A binder for this site on a Planctomycetota pyridoxamine 5'-phosphate oxidase faces a mixed chemical problem. Tyrosine rings and aliphatic side chains lie among loops bearing both acids and lysines, so it has to cover nonpolar surface without stranding polar groups away from water. All structures and effects described here come from computation, and none has been measured experimentally.

Target sequence: MAKLPEEVKSAIEKQDVIPVATSDQDCMPNVVYIAYLKVMDDETILIADNYLDKTRKNILSNGNISFVVHDDDKGSYQIKGKAQRFTEGEMFEEVKKWVSDKLPKEAAVVMKVEKVYNGAKWIS

Starting minibinder, 64 residues: MREELERELAEADEELSYLRARLAASSDPEAREFYRSGIRETIVIRALLVSQLTGEPPEFAAQP

Computed backbone of the complex, before any changes:
């Protein structure tokens, strides 16, 4: 597992939506914007599943996941890892607290960070 | 049913416009987070409404 640098955590927290990539068993990519994505700790990202469809199916099939964030001063970061989907437990309870009662809150998607890049450079 | 969904979509768009204007005008960190939270919520609500109107999955309807 890789640790998220402070500058990457800061960049994530500034975003309203983040483009998140997954793939199916045939390596066909799917990229969608996610509104509820936050850092839980140095190695863990929590995503709320309010309306996932192909992204959910991809995660259930192989768990490969990546996203990018941009910082006006420091450039772009790419984060790669493995995701698991939960409909109960501690992370699901966190989604229920974090996300408005108005929204579906179907599941928690927990991403374990494996690699962090700034541009082409692997930094963690 | 469709007419009500279209009214709700228009309301969501108005809410996004309002919240983005409030965010841009705010310098207080607590106020800014309040508006950002509302924006995220409204983006998801909007995506669900667009999905109902178009038949497309909501994850394709979400926008920055």
């Amino acid at each position: 597992m890789a640790k998220l640098p402070e500058e990457v955590k800061s960049a994530i927290e500034k975003q309203d939506v983040i483009p998140v990539a997954t793939s199916d068993q045939d390596c066909m990519p799917n990229v969608v914007y996610i509104a509820y994505l936050k850092v839980m700790d140095d190695e863990t990202i929590l995503i709320a599943d309010n309306y996932l469809d192909k992204t959910r199916k991809n995660i259930l099939s192989n768990g490969n996941i990546s996203f990018v964030v941009h910082d006006d001063d420091k450039g772009s970061y790419q984060i790669k890892g493995k995701a698991q989907r939960f409909t109960e437990g501690e992370m699901f309870e966190e989604v229920k607290k974090w996300v408005s009662d108005k929204l579906p809150k179907e599941a928690a998607v927990v991403m374990k960070v494996e690699k962090v890049y700034n541009g082409a450079k692997w930094i963690s | 049913m469709r007419e009500e969904l279209e009214r709700e979509l228009a309301e969501a768009d108005e809410e996004l416009s309002y919240l983005r204007a409030r965010l841009a005008a705010s310098s207080d960190p607590e106020a800014r987070e309040f508006y950002r939270s509302g924006i995220r919520e409204t983006i998801v609500i909007r995506a669900l409404l667009v999905s109902q109107l178009t038949g497309e999955p909501p994850e394709f309807a979400a926008q920055p």

The starting design, which is the initial running best, meets the target with its second helix and its C-terminal loop. The helix runs from target K14 and D16 across Y36 to Y51 and L103. The loop lies along the target's Y51 to T55 segment and reaches its V32, Y33 and V17. Every replacement below is made in the binder.

With E59H, the modelled interaction gets much weaker. In the binder's loop, E59 hydrogen-bonds to target N30 and T55 and to the backbone of D53, K54 and T55. The mutant has no reliable pose, so its contacts cannot be read. A carboxylate can accept hydrogen bonds from several directions at once, which an imidazole ring probably cannot reproduce.

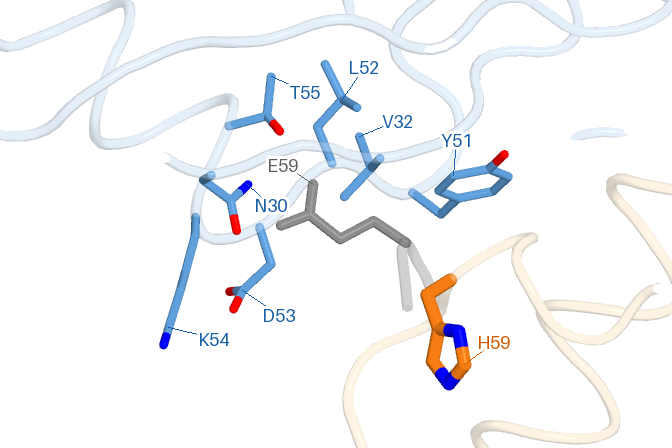
E59H overlaid on the earlier design's pose near target N30 and Y51 to T55, with the old side chain gray, the new one orange and target residues blue. Throughout, dashed lines are the polar contacts of just the one model drawn; the text goes by what most predictions agree on, which may be fewer bonds.

P57V is predicted to diminish binding. The loop proline rests against target D53, and with valine the complex cannot be placed with confidence. Proline restricts the backbone, so it may help to position nearby E59.

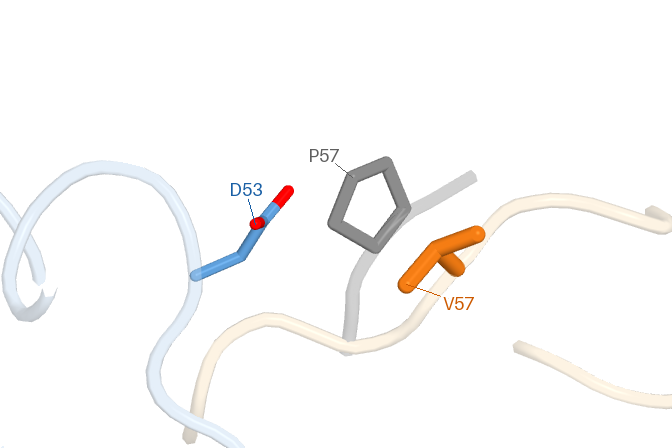
P57V beside target D53.

Combining I39F and F60G gives a weaker modelled interaction. I39, on the second helix, lies against target D16, and F60, in the loop, against target V32. The mutant's pose is uncertain, and either the added bulk at 39 or the flexibility of glycine at 60 could be responsible.

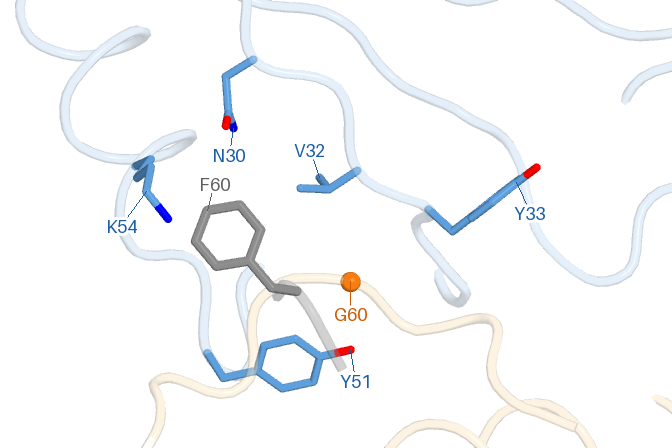
F60G with target N30, V32, Y33, Y51 and K54.

R40I is predicted to diminish binding sharply. R40 extends from the second helix over target A35 and Y36, and no dependable pose emerges with isoleucine. A short, branched hydrocarbon lacks arginine's reach and its hydrogen-bond donors, which may matter so near the target's acidic D16.

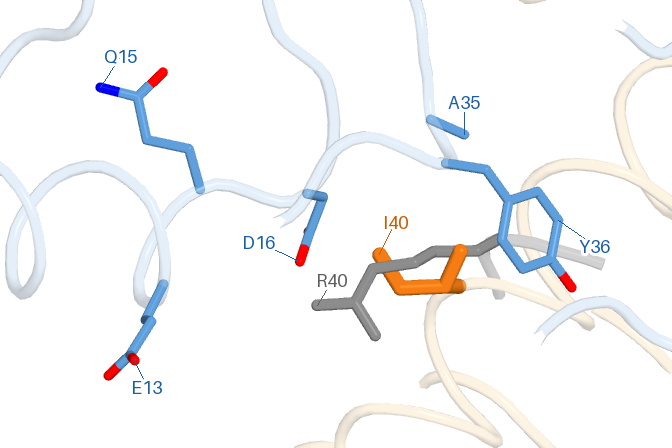
R40I with target E13, Q15, D16, A35 and Y36.

The modelled interaction becomes far weaker with I39P and E41I. Besides the contact of I39 with target D16, the pair alters E41, whose side chain hydrogen-bonds to target S100 and whose backbone bonds to target Y36. The new arrangement is unresolved. Proline may distort the helix and isoleucine has no polar group for the serine, but these effects cannot be separated.

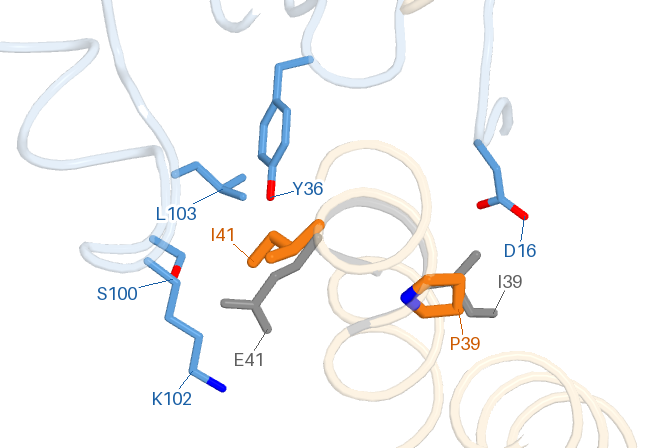
I39P and E41I overlaid on the earlier pose near target D16, Y36, S100 and K102.

R36I, R40Q and E41L together are predicted to diminish binding greatly. R36, on the same helix, forms a salt bridge with target D16 and a hydrogen bond to the backbone of target K14. The mutant, whose placement is unreliable, removes that charge along with those at 40 and 41, plausibly leaving the helix too little polar chemistry for this surface.

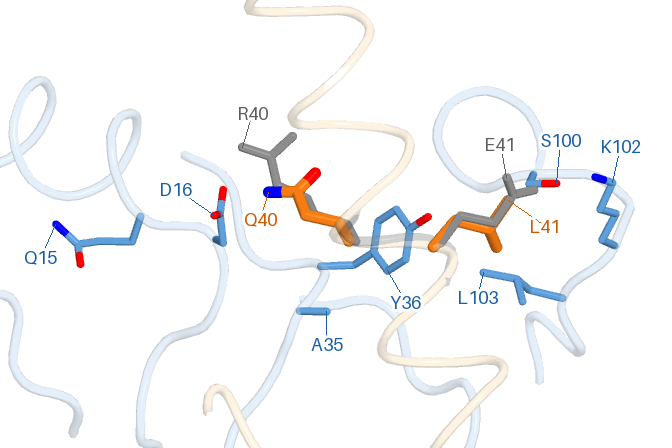
R40Q and E41L overlaid on the earlier pose near target D16, A35, Y36 and S100.

For R40P, E41Q and E59I, the modelled interaction is much weaker. The mutant puts proline within the helix, neutralizes the partner of target S100, and offers only hydrocarbon to the backbone of target D53 to T55. Any of these could contribute, and there is no trustworthy pose to distinguish them.

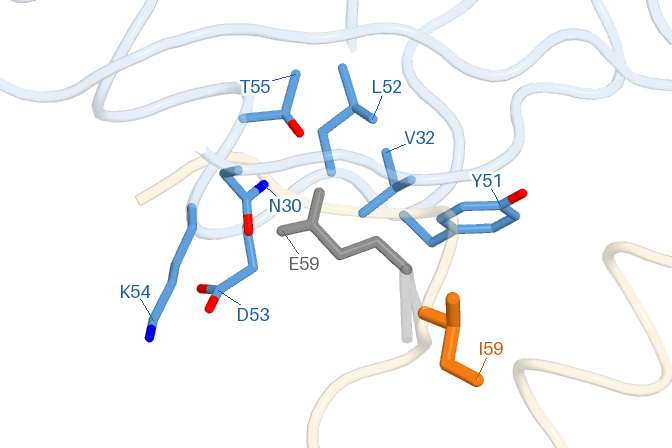
E59I overlaid on the earlier pose near target N30, V32 and Y51 to T55.

F60D is predicted to boost binding, and this mutant becomes the running best. The loop trades a nonpolar contact with target V32 for a salt bridge to target K54, suggesting that an acid suits this spot better than a ring. Elsewhere, R20 on the binder's first helix takes over the salt bridge to target D16 from R36. R40 now lies against that aspartate and hydrogen-bonds to the backbone of target E13.

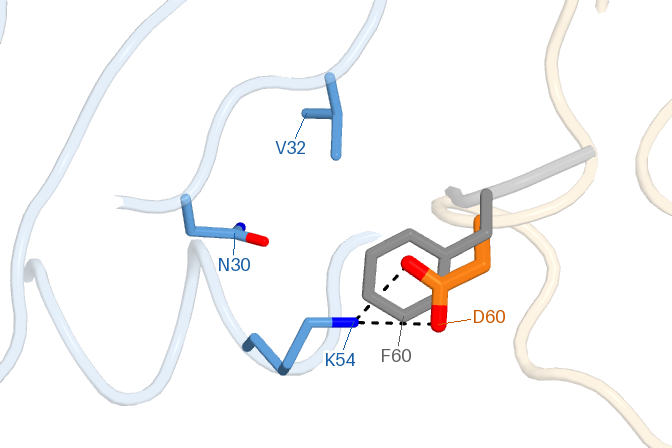
F60D with target N30, V32 and K54.

With R40A and P58N, the modelled interaction gets far weaker. Alanine still touches target A35 and Y36 but cannot make the arginine's hydrogen bonds to the backbone of target E13 and Q15. In the loop, asparagine gives up the proline's contact with target Y51. Both losses are plausible causes.

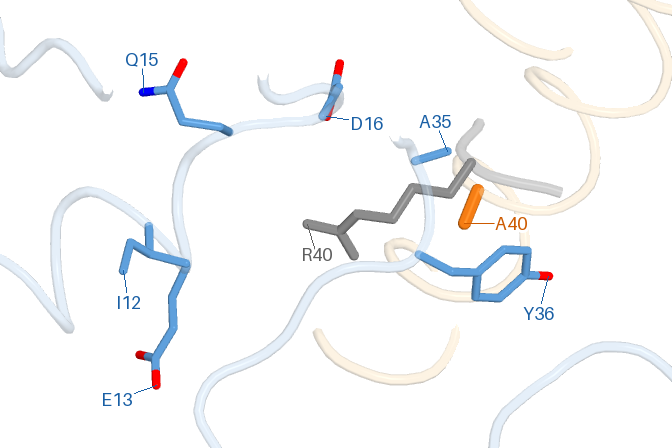
R40A with target E13, Q15, D16, A35 and Y36.

The pair R40Y and P64F is predicted to diminish binding substantially. Tyrosine covers target D16 and A35 without restoring the backbone hydrogen bonds, which suggests that bulk is no substitute for a guanidinium group. At the binder's C terminus, phenylalanine retains proline's contact with target V17 but loses Y33. E59 also loses a salt bridge to target K54.

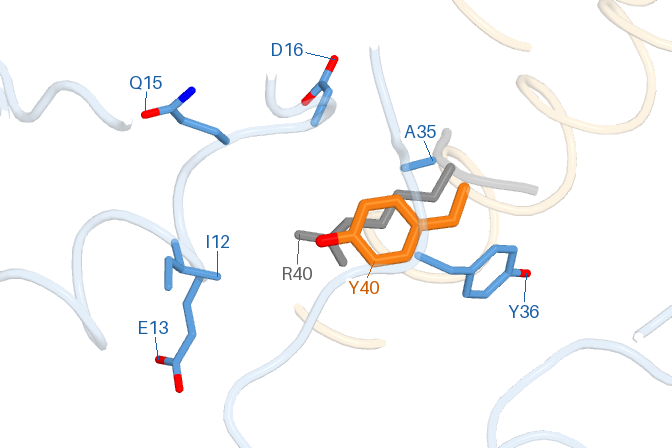
R40Y with target E13, Q15, D16, A35 and Y36.

R36E, L48Q and A62Y make the modelled interaction much weaker. Glutamate at 36 leaves target K14, glutamine at 48 on the second helix shifts from target P104 to Y51, and tyrosine at 62 in the loop moves from target Y51 to Y33. An acid near target E13 and D16 may be repelled, though its share of the loss is unknown.

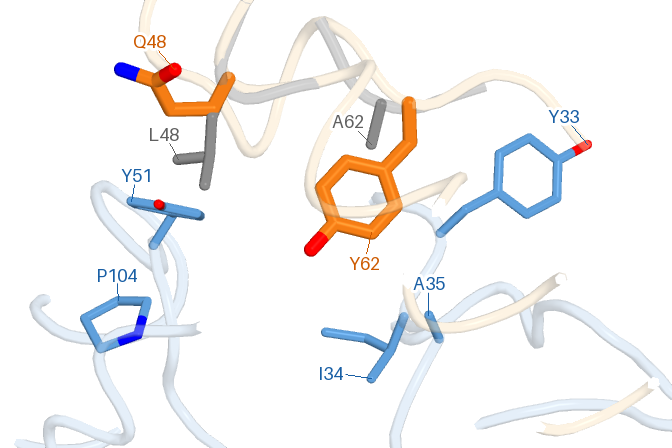
L48Q and A62Y with target Y33, A35, Y51 and P104.

A large drop in predicted binding follows R36E with D60S. The glutamate only grazes target E13 instead of resting on K14, and serine forfeits the salt bridge to target K54. Charge matching thus appears to worsen at both ends of the interface.

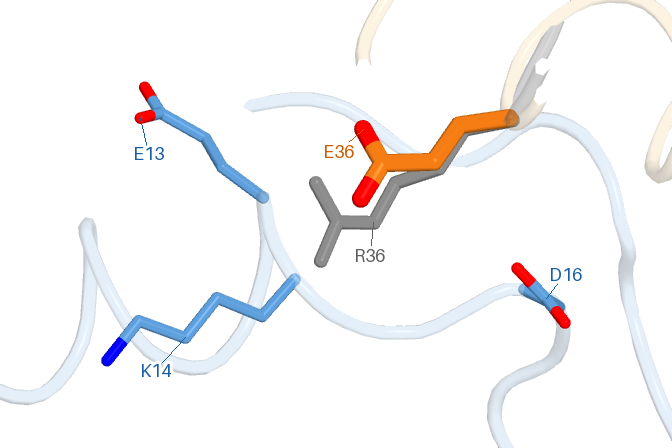
R36E with target E13, K14 and D16.

On its own, A62F gives a weaker modelled interaction. Alanine touches only target Y51, whereas the ring also reaches target V17, Y33 and A35. However, R40 loses its hydrogen bond to the backbone of target E13, I39 leaves target D16, and the salt bridge to D16 passes from R20 back to R36. The ring may gain its contacts at the price of disturbing the helix.

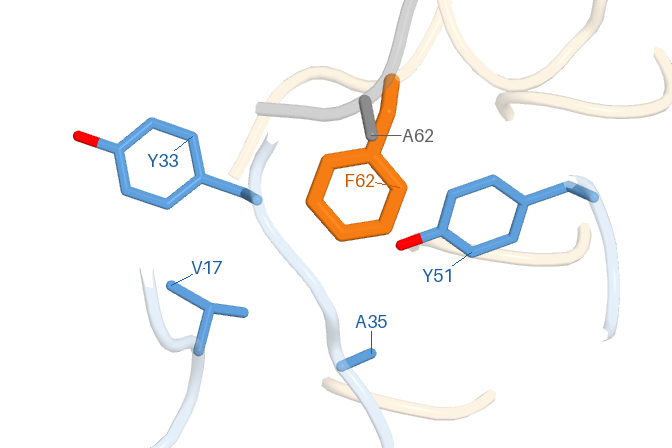
A62F with target V17, Y33, A35 and Y51.

E41T with V44W is predicted to diminish binding severely. In the running best, E41 pairs with target K102 as well as S100, while V44 sits among target Y36, N50, Y51 and L103. No convincing pose is obtained for the mutant. Threonine is probably too short to stand in for glutamate, and tryptophan may overfill the valine's space.

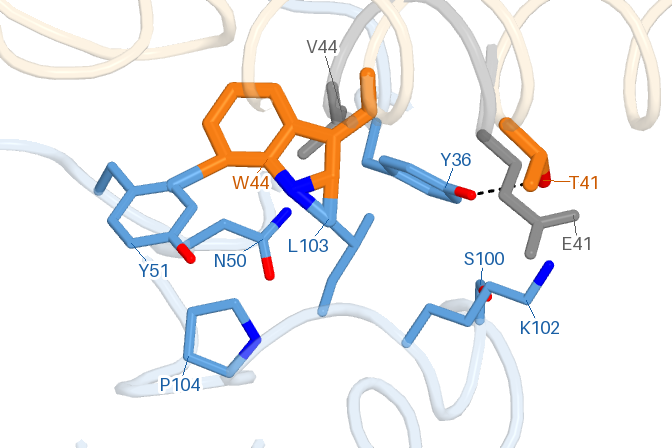
E41T and V44W with target Y36, N50, Y51, S100, K102 and L103.

The modelled interaction gets weaker with R36D, D60E and A62V. Glutamate at 60 preserves the salt bridge to target K54, and valine at 62 adds target Y33 to the Y51 contact. Aspartate at 36 loses target K14, while E41 and I45 lose target L103. The charge reversal at 36 is a reasonable suspect, but it is not isolated.

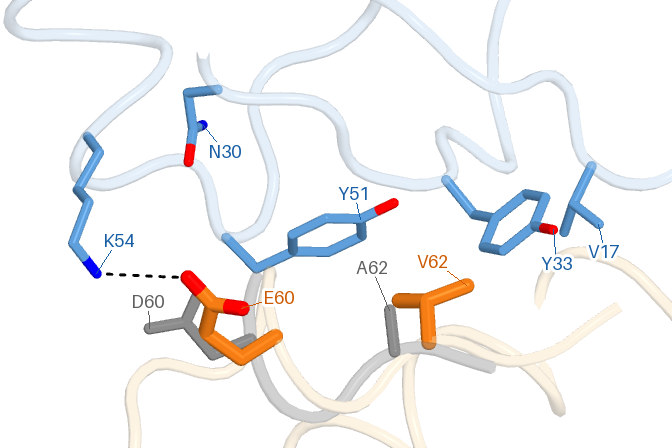
D60E and A62V with target V17, Y33, Y51 and K54.

E59H, now in the design carrying D60, is predicted to diminish binding greatly. Histidine merely brushes target Y51, and the hydrogen bonds to target N30, T55 and the D53 to T55 backbone disappear, along with this position's salt bridge to target K54. That network appears to outweigh any repulsion between E59 and target D53, and the neighbouring acid at 60 does not compensate.

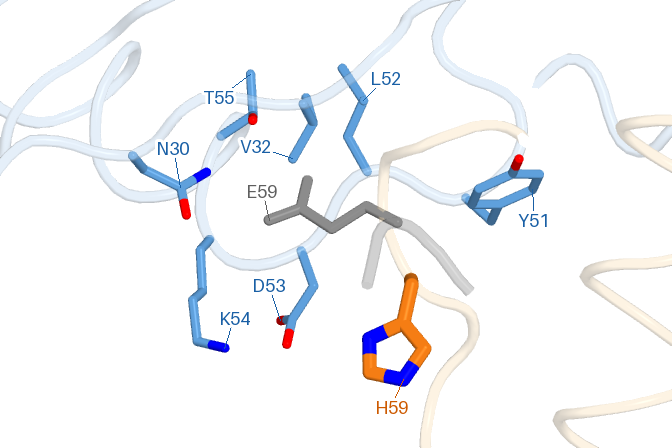
E59H with target N30, V32 and Y51 to T55.

With R40A, E41K and E59A, the modelled interaction is far weaker. The alanines remove the groups that bond to the target backbone at E13 and Q15 and at D53 to T55, and lysine puts a positive charge where E41 paired with target K102. The pose is too uncertain to apportion the loss.

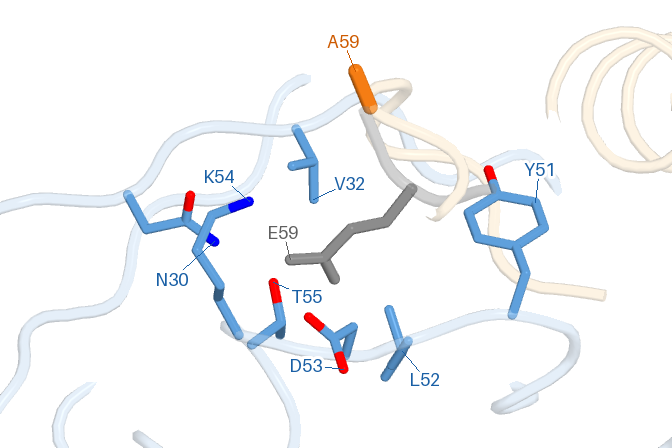
E59A overlaid on the earlier pose near target N30, V32 and Y51 to T55.

E33A and L48A are predicted to boost binding, and both are carried into the running best. Binder position 33, on the second helix, has no persistent target contact before or after. Alanine at 48 lies against target Y51, where leucine touched P104. A smaller side chain may let the helix settle against the tyrosine, but other contacts are lost, including R40 with target Y36, and the gain is not clearly explained.

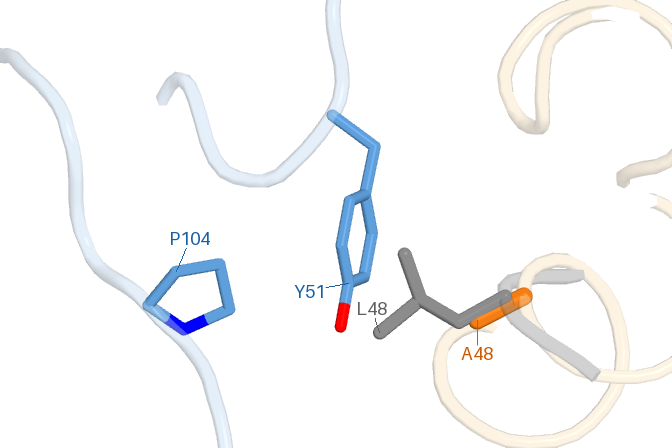
L48A with target Y51 and P104.

With E56I, A62I and Q63G, the modelled interaction gets stronger, making this mutant the running best. Isoleucine at 62 keeps the contact that alanine now has with target Y33 and adds V17, perhaps covering that nonpolar patch without the disturbance seen with phenylalanine. Position 56 stays off the target and 63 only skims target V17 and Y33, though both could affect the loop's shape, so no one replacement can be credited. The gain comes although E41 loses target K102 and E59 loses its bond to target N30.

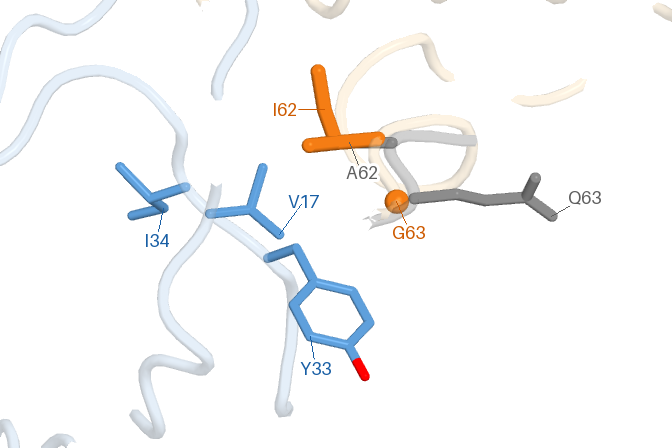
A62I and Q63G with target V17, Y33 and I34.

The best design overall carries E33A, L48A, E56I, F60D, A62I and Q63G. Its interface is modelled with confidence, and its predicted binding is far stronger than that of the starting design.

Final sequence: MREELERELAEADEELSYLRARLAASSDPEARAFYRSGIRETIVIRAALVSQLTGIPPEDAIGP

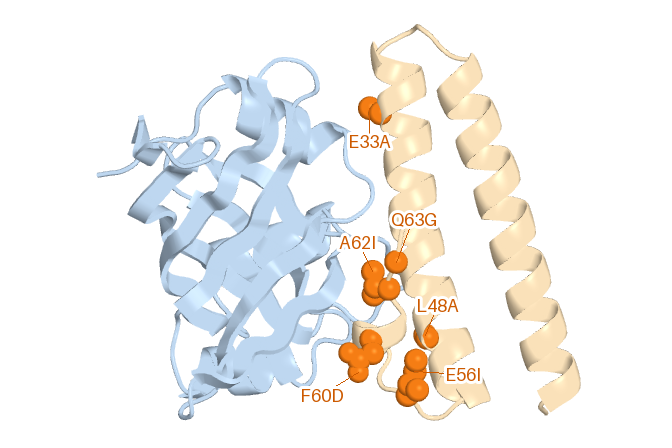
The final complex, with the target pale blue, the binder pale orange and side chains that differ from the start as orange spheres.

The predictions favor a binder that grips the target's exposed backbone at separate sites. Glutamate at 59 bonds to target D53 to T55, and arginine at 40 to target E13 and Q15. Single replacements support both positions, as they do proline at 57. An acid at 60 is favored for pairing with target K54, while binder R20 pairs with target D16. Arginine at 36, against target K14, and glutamate at 41, bonded to target S100, also appear worth keeping, though they are only replaced in combinations.

Between these polar sites, the predictions favor compact nonpolar side chains: valine at 44 among target Y36, Y51 and L103, alanine at 48 and proline at 58 against target Y51, and isoleucine at 62 and proline at 64 over target V17 and Y33. They disfavor losing the charged groups at 40 and 59 and placing an aromatic ring at 62. Less directly, they argue against acids at 36, prolines within the second helix, and large rings at 44 or 64.